# Mutations in an antibody Fv against a VbhA antitoxin domain protein

The target was an antitoxin VbhA domain-containing protein from Betaproteobacteria.

Target sequence: MTEGSLQAVVLAALQHELRRQGESDDYPGSSAAVGALERAALCGVFDLEALAEAVCRELQRHGGGPD

Starting Fv, with heavy and light chains each numbered sequentially: VH: EVQLVQSGAEVKKPGSSVKVSCKASGGSFSKHAINWVRQAPGQGLEWMGGISTRLDYTNYAQKFQGRVTITADESTSTAYMELSSLRSEDTAVYFCARRGEEYIDALAIWGQGTMVTVSS VL: QSVLTQPPSASGTPGLRVTISCSGSSSNIGYRKVNWYQHLPGTAPKLLIHSNNYRASGVPDRFSGSKSGTSASLAISGLQSEDEADYYCAAKDYSLRGKVFGGGTKLTVL

Here is the predicted structure of the unmutated complex.
Amino acid sequence: MTEGSLQAVVLAALQHELRRQGESDDYPGSSAAVGALERAALCGVFDLEALAEAVCRELQRHGGGPD
Amino acid sequence: EVQLVQSGAEVKKPGSSVKVSCKASGGSFSKHAINWVRQAPGQGLEWMGGISTRLDYTNYAQKFQGRVTITADESTSTAYMELSSLRSEDTAVYFCARRGEEYIDALAIWGQGTMVTVSS
Amino acid sequence: QSVLTQPPSASGTPGLRVTISCSGSSSNIGYRKVNWYQHLPGTAPKLLIHSNNYRASGVPDRFSGSKSGTSASLAISGLQSEDEADYYCAAKDYSLRGKVFGGGTKLTVL
Repeated sequence: MTEGSLQAVVLAALQHELRRQGESDDYPGSSAAVGALERAALCGVFDLEALAEAVCRELQRHGGGPD
Repeated sequence: EVQLVQSGAEVKKPGSSVKVSCKASGGSFSKHAINWVRQAPGQGLEWMGGISTRLDYTNYAQKFQGRVTITADESTSTAYMELSSLRSEDTAVYFCARRGEEYIDALAIWGQGTMVTVSS
Repeated sequence: QSVLTQPPSASGTPGLRVTISCSGSSSNIGYRKVNWYQHLPGTAPKLLIHSNNYRASGVPDRFSGSKSGTSASLAISGLQSEDEADYYCAAKDYSLRGKVFGGGTKLTVL
């Protein structure tokens, strides 16, 4: 896996998880406007542990072996 | 299954405060935020705010900012909503609610509601 | 005055189909998932639809939801007398930083 490919996996995982948290009623008043670009507008409180877990989960799926 | 049981009806005078409780059972209390929604007679549903004990985070709708305080006690699995400086317009049924386990974007679990009447 | 606009009332004939509209903006429905609630006064609201068009557990197949652009719709086919209720759409709103509800639609079954 190339460095550019790794970055793409990490970016997609971050965007997906931020969008998930922004939709959730577990995050009262938090929101995320996450587009296809590398930018997001964030408001409120987000869970960094859940973000880290989402990234790790996607890395495991794409790596499959030792990194 | 998860249930939310609220405190009983209250009659209050203008200018006073009310504190409504919402006790959760049948699940992990801190895992999911508790949201508060009210309905005044003849009016629609109105979100007031919510609390996540897991995130140590509370947010209020702008209309209620400064008058509402939402808190929680993890040891009793109970959330509270306190509304101060009560007016007759605050006469409403107050609900607590949270998401279900299956999907994140909707309030699937509701308390039975607490009628608060503000009159002189 | 509601952020999400619904007709205040709707009516339908038993056995037929009725739709209830919900108009929002790019700050809510345009970017957020829509949910629908059925509410009988004196009871708690009941979740019908989440994630725009998925039925909540135990909700009959005759209830369906859709979303297009900044608008959403709830459809009830095979209309029954017990479907008389108030119906609310809801979504998160980015600008207001919270959940917003439509003004509600009172459905009468004639």

All complexes described here were modeled, and their binding outcomes were predicted rather than measured.

Variant 1. Mutating light arginine 32 to lysine, in CDR-L1, was predicted to be neutral. Both residues lay against target Glu23 and hydrogen-bonded to the backbone of target Ala32. Lysine exchanged the salt bridge with Glu23 for a hydrogen bond to target Ser31, apparently an even trade. The starting design remained the reference, the best design so far.

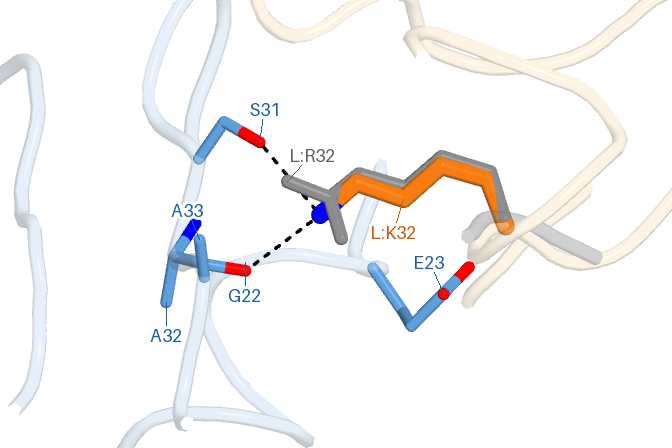
Light arginine 32 to lysine near target Glu23, Ser31 and Ala32, with the old side chain gray, the new one orange and target residues blue. Only one of the repeated predictions is pictured each time, with dashes for its possible hydrogen bonds; some don't hold up in repeat predictions, and the text doesn't count them.

Variant 2. Heavy leucine 55 to alanine (CDR-H2), combined with light lysine 92 to tryptophan (CDR-L3), ranked far worse. Heavy Leu55 had rested on target Tyr27 and Asp47, while light Lys92 had hydrogen-bonded to the backbone of target Gly22, Ser24, Tyr27 and Ser30. An ammonium group suits a cluster of backbone carbonyls in a way that a bulky indole probably could not. However, the variant could not be placed reliably on the target, and neither mutation was tested alone.

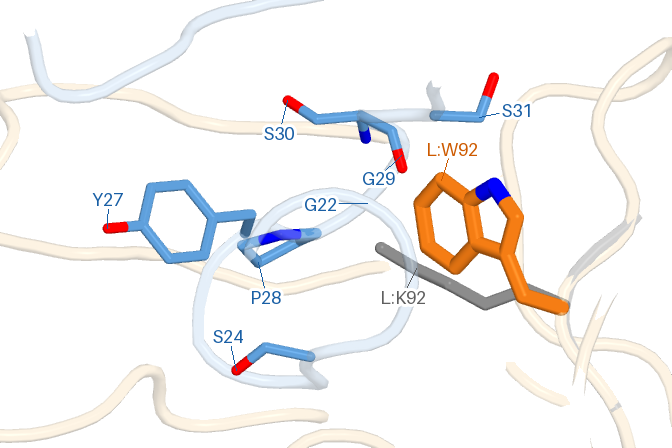
Light lysine 92 to tryptophan, overlaid on the earlier design's pose, with target Gly22, Ser24, Tyr27 and Ser30.

Variant 3. Heavy leucine 55 to isoleucine and heavy isoleucine 104 to leucine (CDR-H3) left the ranking about the same. Both retained the earlier contacts, with heavy Ile55 also reaching target Val45 and heavy Leu104 reaching target Glu23. Light Lys33 gained a salt bridge to Glu23, but heavy Tyr57 and Asn59 lost their hold on target Pro28. Gains and losses may have canceled, and the pair was not kept.

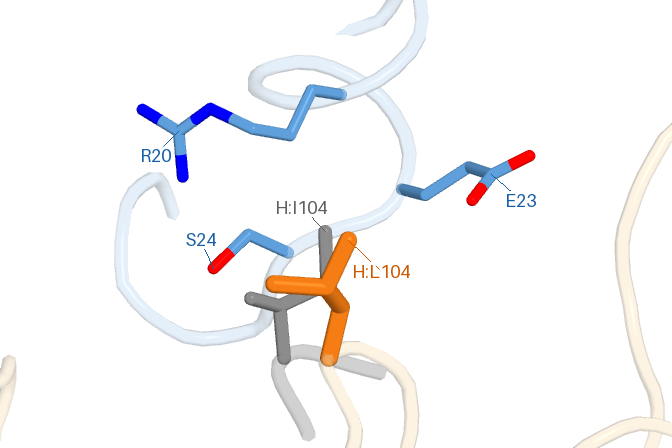
Heavy isoleucine 104 to leucine beside target Arg20, Glu23 and Ser24.

Variant 4. Heavy leucine 107 to aspartate (CDR-H3) with light arginine 97 to lysine (CDR-L3) was predicted to weaken binding. In the reference, heavy Leu107 lay against target Asp25 and offered it a backbone hydrogen bond, and light Arg97 touched target Cys43. Replacing a nonpolar neighbor of Asp25 with another carboxylate may have caused repulsion, although the model was too uncertain to show this.

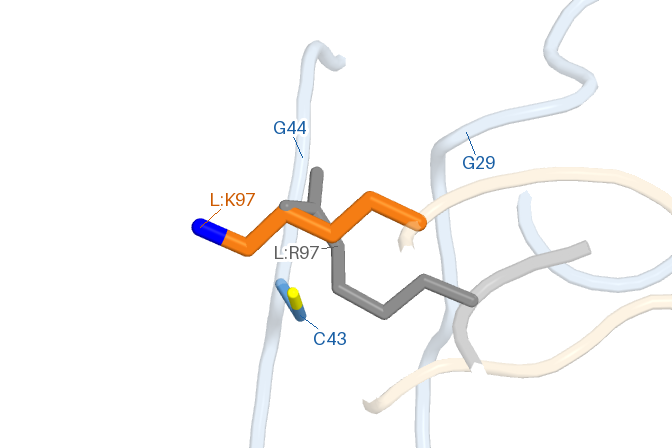
Light arginine 97 to lysine near target Gly29, Cys43 and Gly44.

Variant 5. Heavy glycine 100 to alanine, a single mutation in CDR-H3, was predicted to be beneficial. Neither residue made a persistent contact with the target, so contacts did not explain the gain. Alanine restricts the backbone more than glycine does and may have steadied the loop. This variant became the reference.

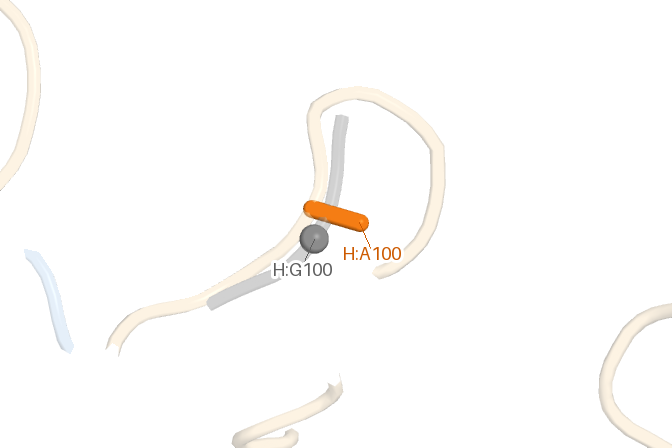
Heavy glycine 100 to alanine, with no target residue near enough to be drawn.

Variant 6. Together, heavy alanine 33 to lysine (CDR-H1) and heavy asparagine 59 to serine (CDR-H2) were predicted to be neutral. Heavy Lys33 kept the backbone hydrogen bond to target Asp26 and added a salt bridge to target Asp25. In exchange, target Pro28 lost its packing with both mutated positions and with heavy Trp47, and heavy Arg54 lost its hydrogen bond to target Tyr27. The new charge pair perhaps only offset these losses, and the reference was unchanged.

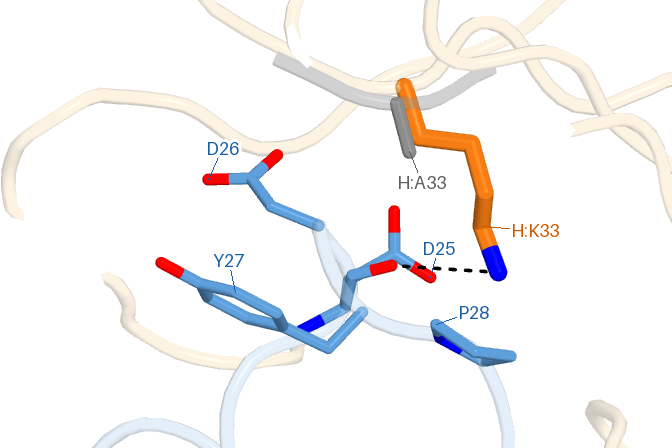
Heavy alanine 33 to lysine beside target Asp25, Asp26, Tyr27 and Pro28.

Variant 7. Heavy glycine 50 to methionine (CDR-H2) plus light lysine 92 to asparagine was predicted to be strongly deleterious. No dependable model of the complex emerged. Heavy Gly50 had only grazed target Pro28, and there may have been little room for methionine. Equally, the short, neutral asparagine may have been unable to replace lysine against the target backbone.

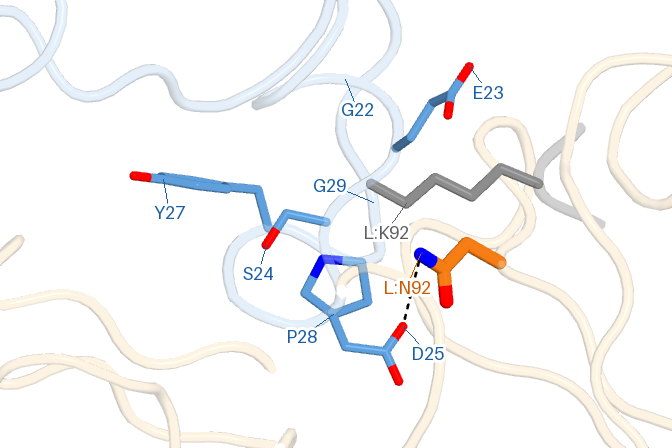
Light lysine 92 to asparagine among target Gly22, Glu23, Ser24 and Tyr27.

Variant 8. With heavy arginine 99 to serine (CDR-H3) and light lysine 92 to tryptophan, the design ranked far worse. Heavy Arg99 had formed a salt bridge with target Asp26, despite lying near the like charge of target Arg20. Serine would remove both the attraction and the repulsion, while tryptophan would probably disrupt the hydrogen bonds of light Lys92. The binding geometry was unresolved, as was each mutation's share of the loss.

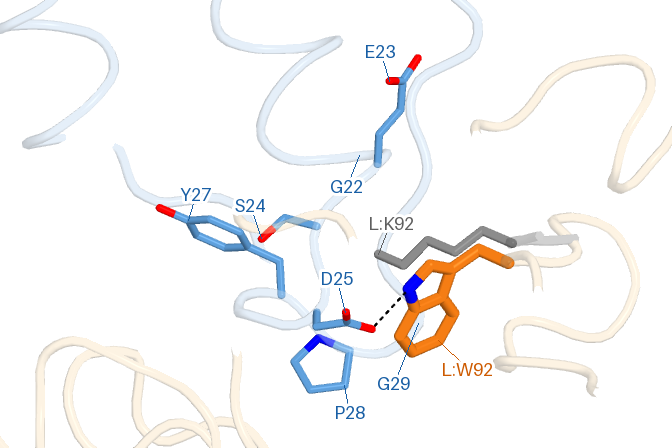
Light lysine 92 to tryptophan near target Gly22, Ser24, Asp25 and Tyr27.

Variant 9. Heavy tyrosine 57 to arginine (CDR-H2) and heavy isoleucine 104 to threonine were predicted to weaken binding greatly. Heavy Tyr57 had covered target Pro28 and Val45 and hydrogen-bonded to the proline's backbone, while heavy Ile104 had leaned on target Arg20 and Ser24. Aromatic rings pack well against proline, and the more polar replacements may have sacrificed useful packing, but no reliable complex was available to confirm it.

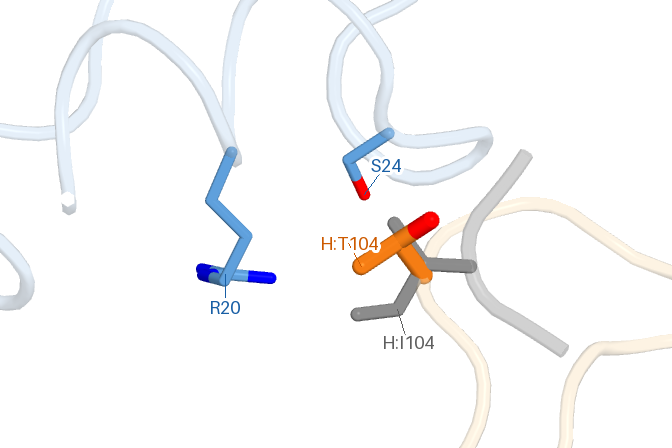
Heavy isoleucine 104 to threonine beside target Arg20 and Ser24.

Variant 10. Heavy arginine 54 to lysine (CDR-H2), paired with light lysine 33 to aspartate (CDR-L1), ranked better. Heavy Lys54 preserved the salt bridge to target Asp47 but lost the hydrogen bond to target Tyr27. Light Asp33 kept the backbone hydrogen bond to target Glu23 while bringing a like charge close to it. Heavy Ile104 gained packing on Glu23, but on balance the contacts did not account for the improvement. Both mutations joined heavy Ala100 in the reference.

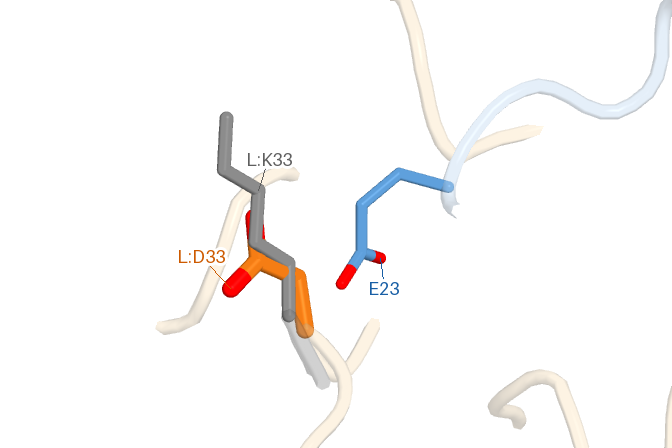
Light lysine 33 to aspartate next to target Glu23.

Variant 11. For heavy asparagine 35 to glutamine (CDR-H1) with heavy leucine 107 to tryptophan, the prediction was much weaker binding. Heavy Gln35 still bonded to the backbone of target Asp25, and heavy Trp107 both touched that aspartate and hydrogen-bonded to it. Some contacts appeared elsewhere, but light Lys99 lost its packing on Asp25, as did light Lys92 on target Glu23. The two larger side chains may have crowded the space around Asp25.

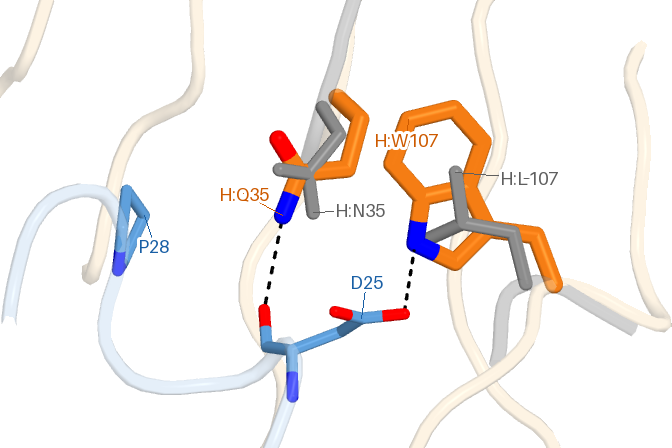
Heavy asparagine 35 to glutamine and heavy leucine 107 to tryptophan, with target Asp25 and Pro28.

Variant 12. On its own, heavy serine 52 to valine (CDR-H2) ranked far worse. Either residue made only marginal contact with target Asp26, but the surroundings changed. Heavy Ala33 and Tyr57 both lost contact with target Pro28, and new contacts, including a salt bridge from heavy Lys54 to target Glu49, evidently did not compensate. The branched, nonpolar valine may have displaced the residues cradling the proline.

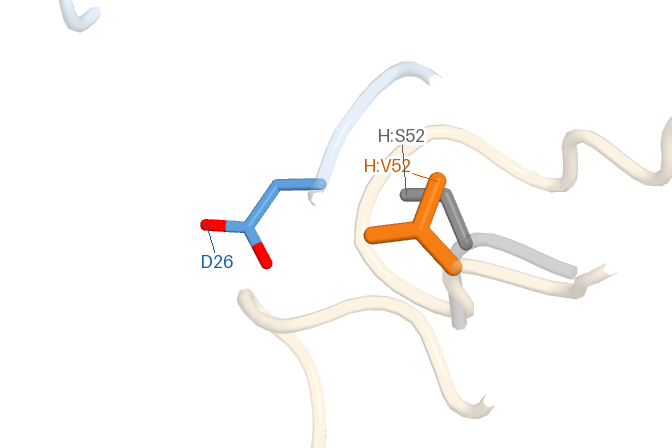
Heavy serine 52 to valine near target Asp26.

Variant 13. Light lysine 92 to arginine and light arginine 97 to histidine were predicted to be highly deleterious. Light Arg92 bonded to the same target backbone positions as lysine had, and light His97 still touched target Cys43. The only loss was the hydrogen bond from heavy Tyr57 to the backbone of target Pro28. The contacts thus explained little of so large a drop, and preserving the charge and bonding partners of light position 92 did not protect this variant.

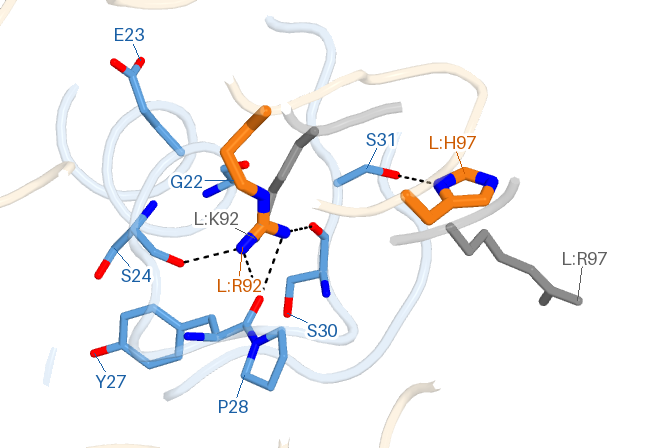
Light lysine 92 to arginine and light arginine 97 to histidine, with target Gly22, Ser24, Tyr27 and Ser30.

Variant 14. Changing light arginine 32 to leucine and light lysine 92 to leucine gave a design that ranked worse. Both leucines settled against target Glu23 and Ser31, but the hydrogen bonds from these positions to the target backbone disappeared. Although heavy Leu107 regained a backbone hydrogen bond to target Asp25, nonpolar packing seemed a poor substitute for the lost polar interactions.

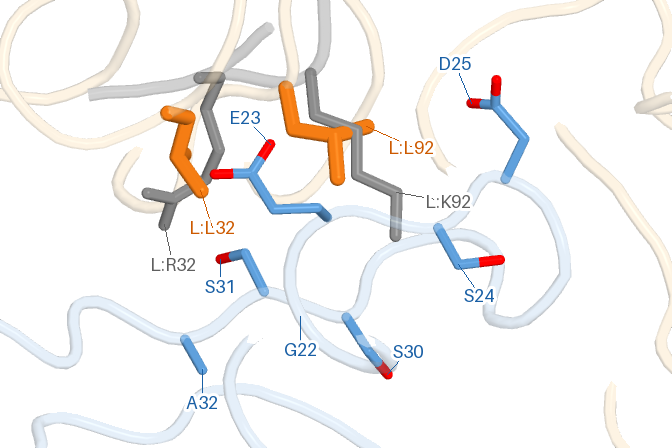
Light lysine 92 to leucine and light arginine 32 to leucine, with target Glu23, Ser30, Ser31 and Ala32.

Variant 15. Light lysine 92 to valine with light glycine 98 to isoleucine, both in CDR-L3, was predicted to weaken binding sharply. Valine has no side-chain donor for the target backbone, and isoleucine added bulk where light Gly98 had just brushed target Gly29. Either could have been responsible, and the modeling gave no trustworthy arrangement of the partners.

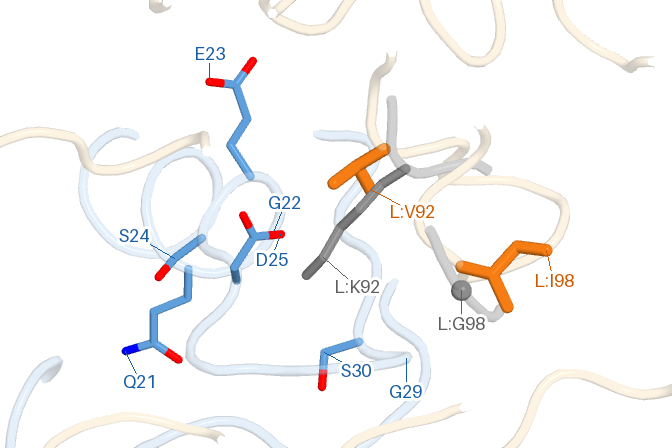
Light lysine 92 to valine and light glycine 98 to isoleucine, with target Gly22, Ser24, Gly29 and Ser30.

Variant 16. Heavy aspartate 105 to leucine (CDR-H3) with light arginine 32 to lysine was predicted to strengthen binding. Heavy Asp105 had touched only target Glu23. Leucine spread across target Arg20, Glu23 and Ser24 and made a backbone-to-backbone hydrogen bond with target Asp25, while heavy Ile104 withdrew from Arg20 and Glu23. Light Lys32 formed a salt bridge to Glu23 that arginine lacked in this reference. Removing a carboxylate beside an acidic patch and adding packing plausibly helped, especially as the lysine mutation alone had been neutral, albeit in an earlier background. Both mutations were kept.

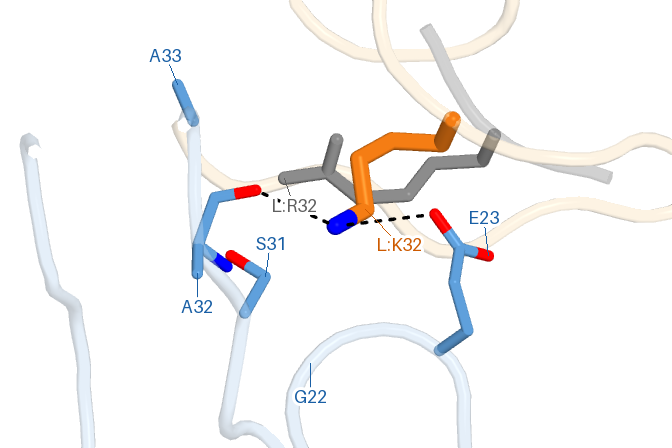
Light arginine 32 to lysine beside target Glu23, Ser31 and Ala32.

Variant 16 was the best design overall, carrying heavy Lys54, Ala100 and Leu105 with light Lys32 and Asp33. It ranked far better than the starting design, and its interface was predicted with moderate confidence.

Final sequence: VH: EVQLVQSGAEVKKPGSSVKVSCKASGGSFSKHAINWVRQAPGQGLEWMGGISTKLDYTNYAQKFQGRVTITADESTSTAYMELSSLRSEDTAVYFCARRAEEYILALAIWGQGTMVTVSS VL: QSVLTQPPSASGTPGLRVTISCSGSSSNIGYKDVNWYQHLPGTAPKLLIHSNNYRASGVPDRFSGSKSGTSASLAISGLQSEDEADYYCAAKDYSLRGKVFGGGTKLTVL

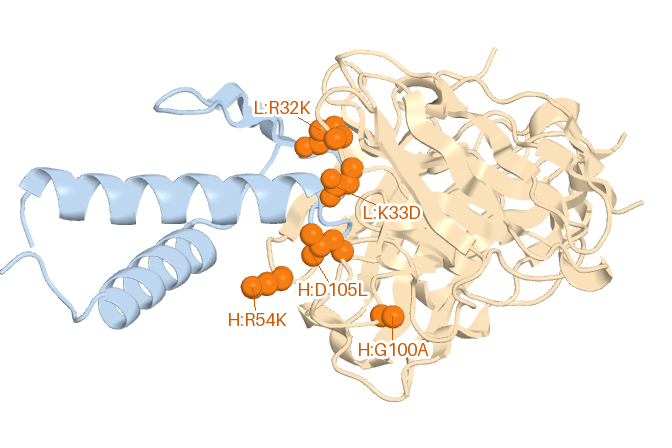
The whole final complex, with the target pale blue, the binder pale orange and side chains that differ from the start as orange spheres.

The predictions favored a binder that met the target's acidic stretch from Glu23 to Asp26 with positive charges and hydrogen bonds. Light Lys32, light Lys99 and heavy Arg99 paired with target Glu23, Asp25 and Asp26, respectively, supported by heavy His32, Ala33 and Asn35, while heavy Lys54 paired with the outlying target Asp47. They also favored lysine at light 92 against the target backbone: every variant replacing it ranked worse, although each carried a second mutation.

For packing, the preferred design had an aromatic heavy Tyr57 on target Pro28 and medium-sized aliphatic residues at heavy 55, 105 and 107, with alanine at heavy 100 out of direct contact. The predictions argued against valine in place of the small, polar heavy Ser52. More tentatively, since the evidence came from paired mutations, they disfavored an acidic or bulky residue at heavy 107 and large side chains in place of heavy Gly50 or light Gly98.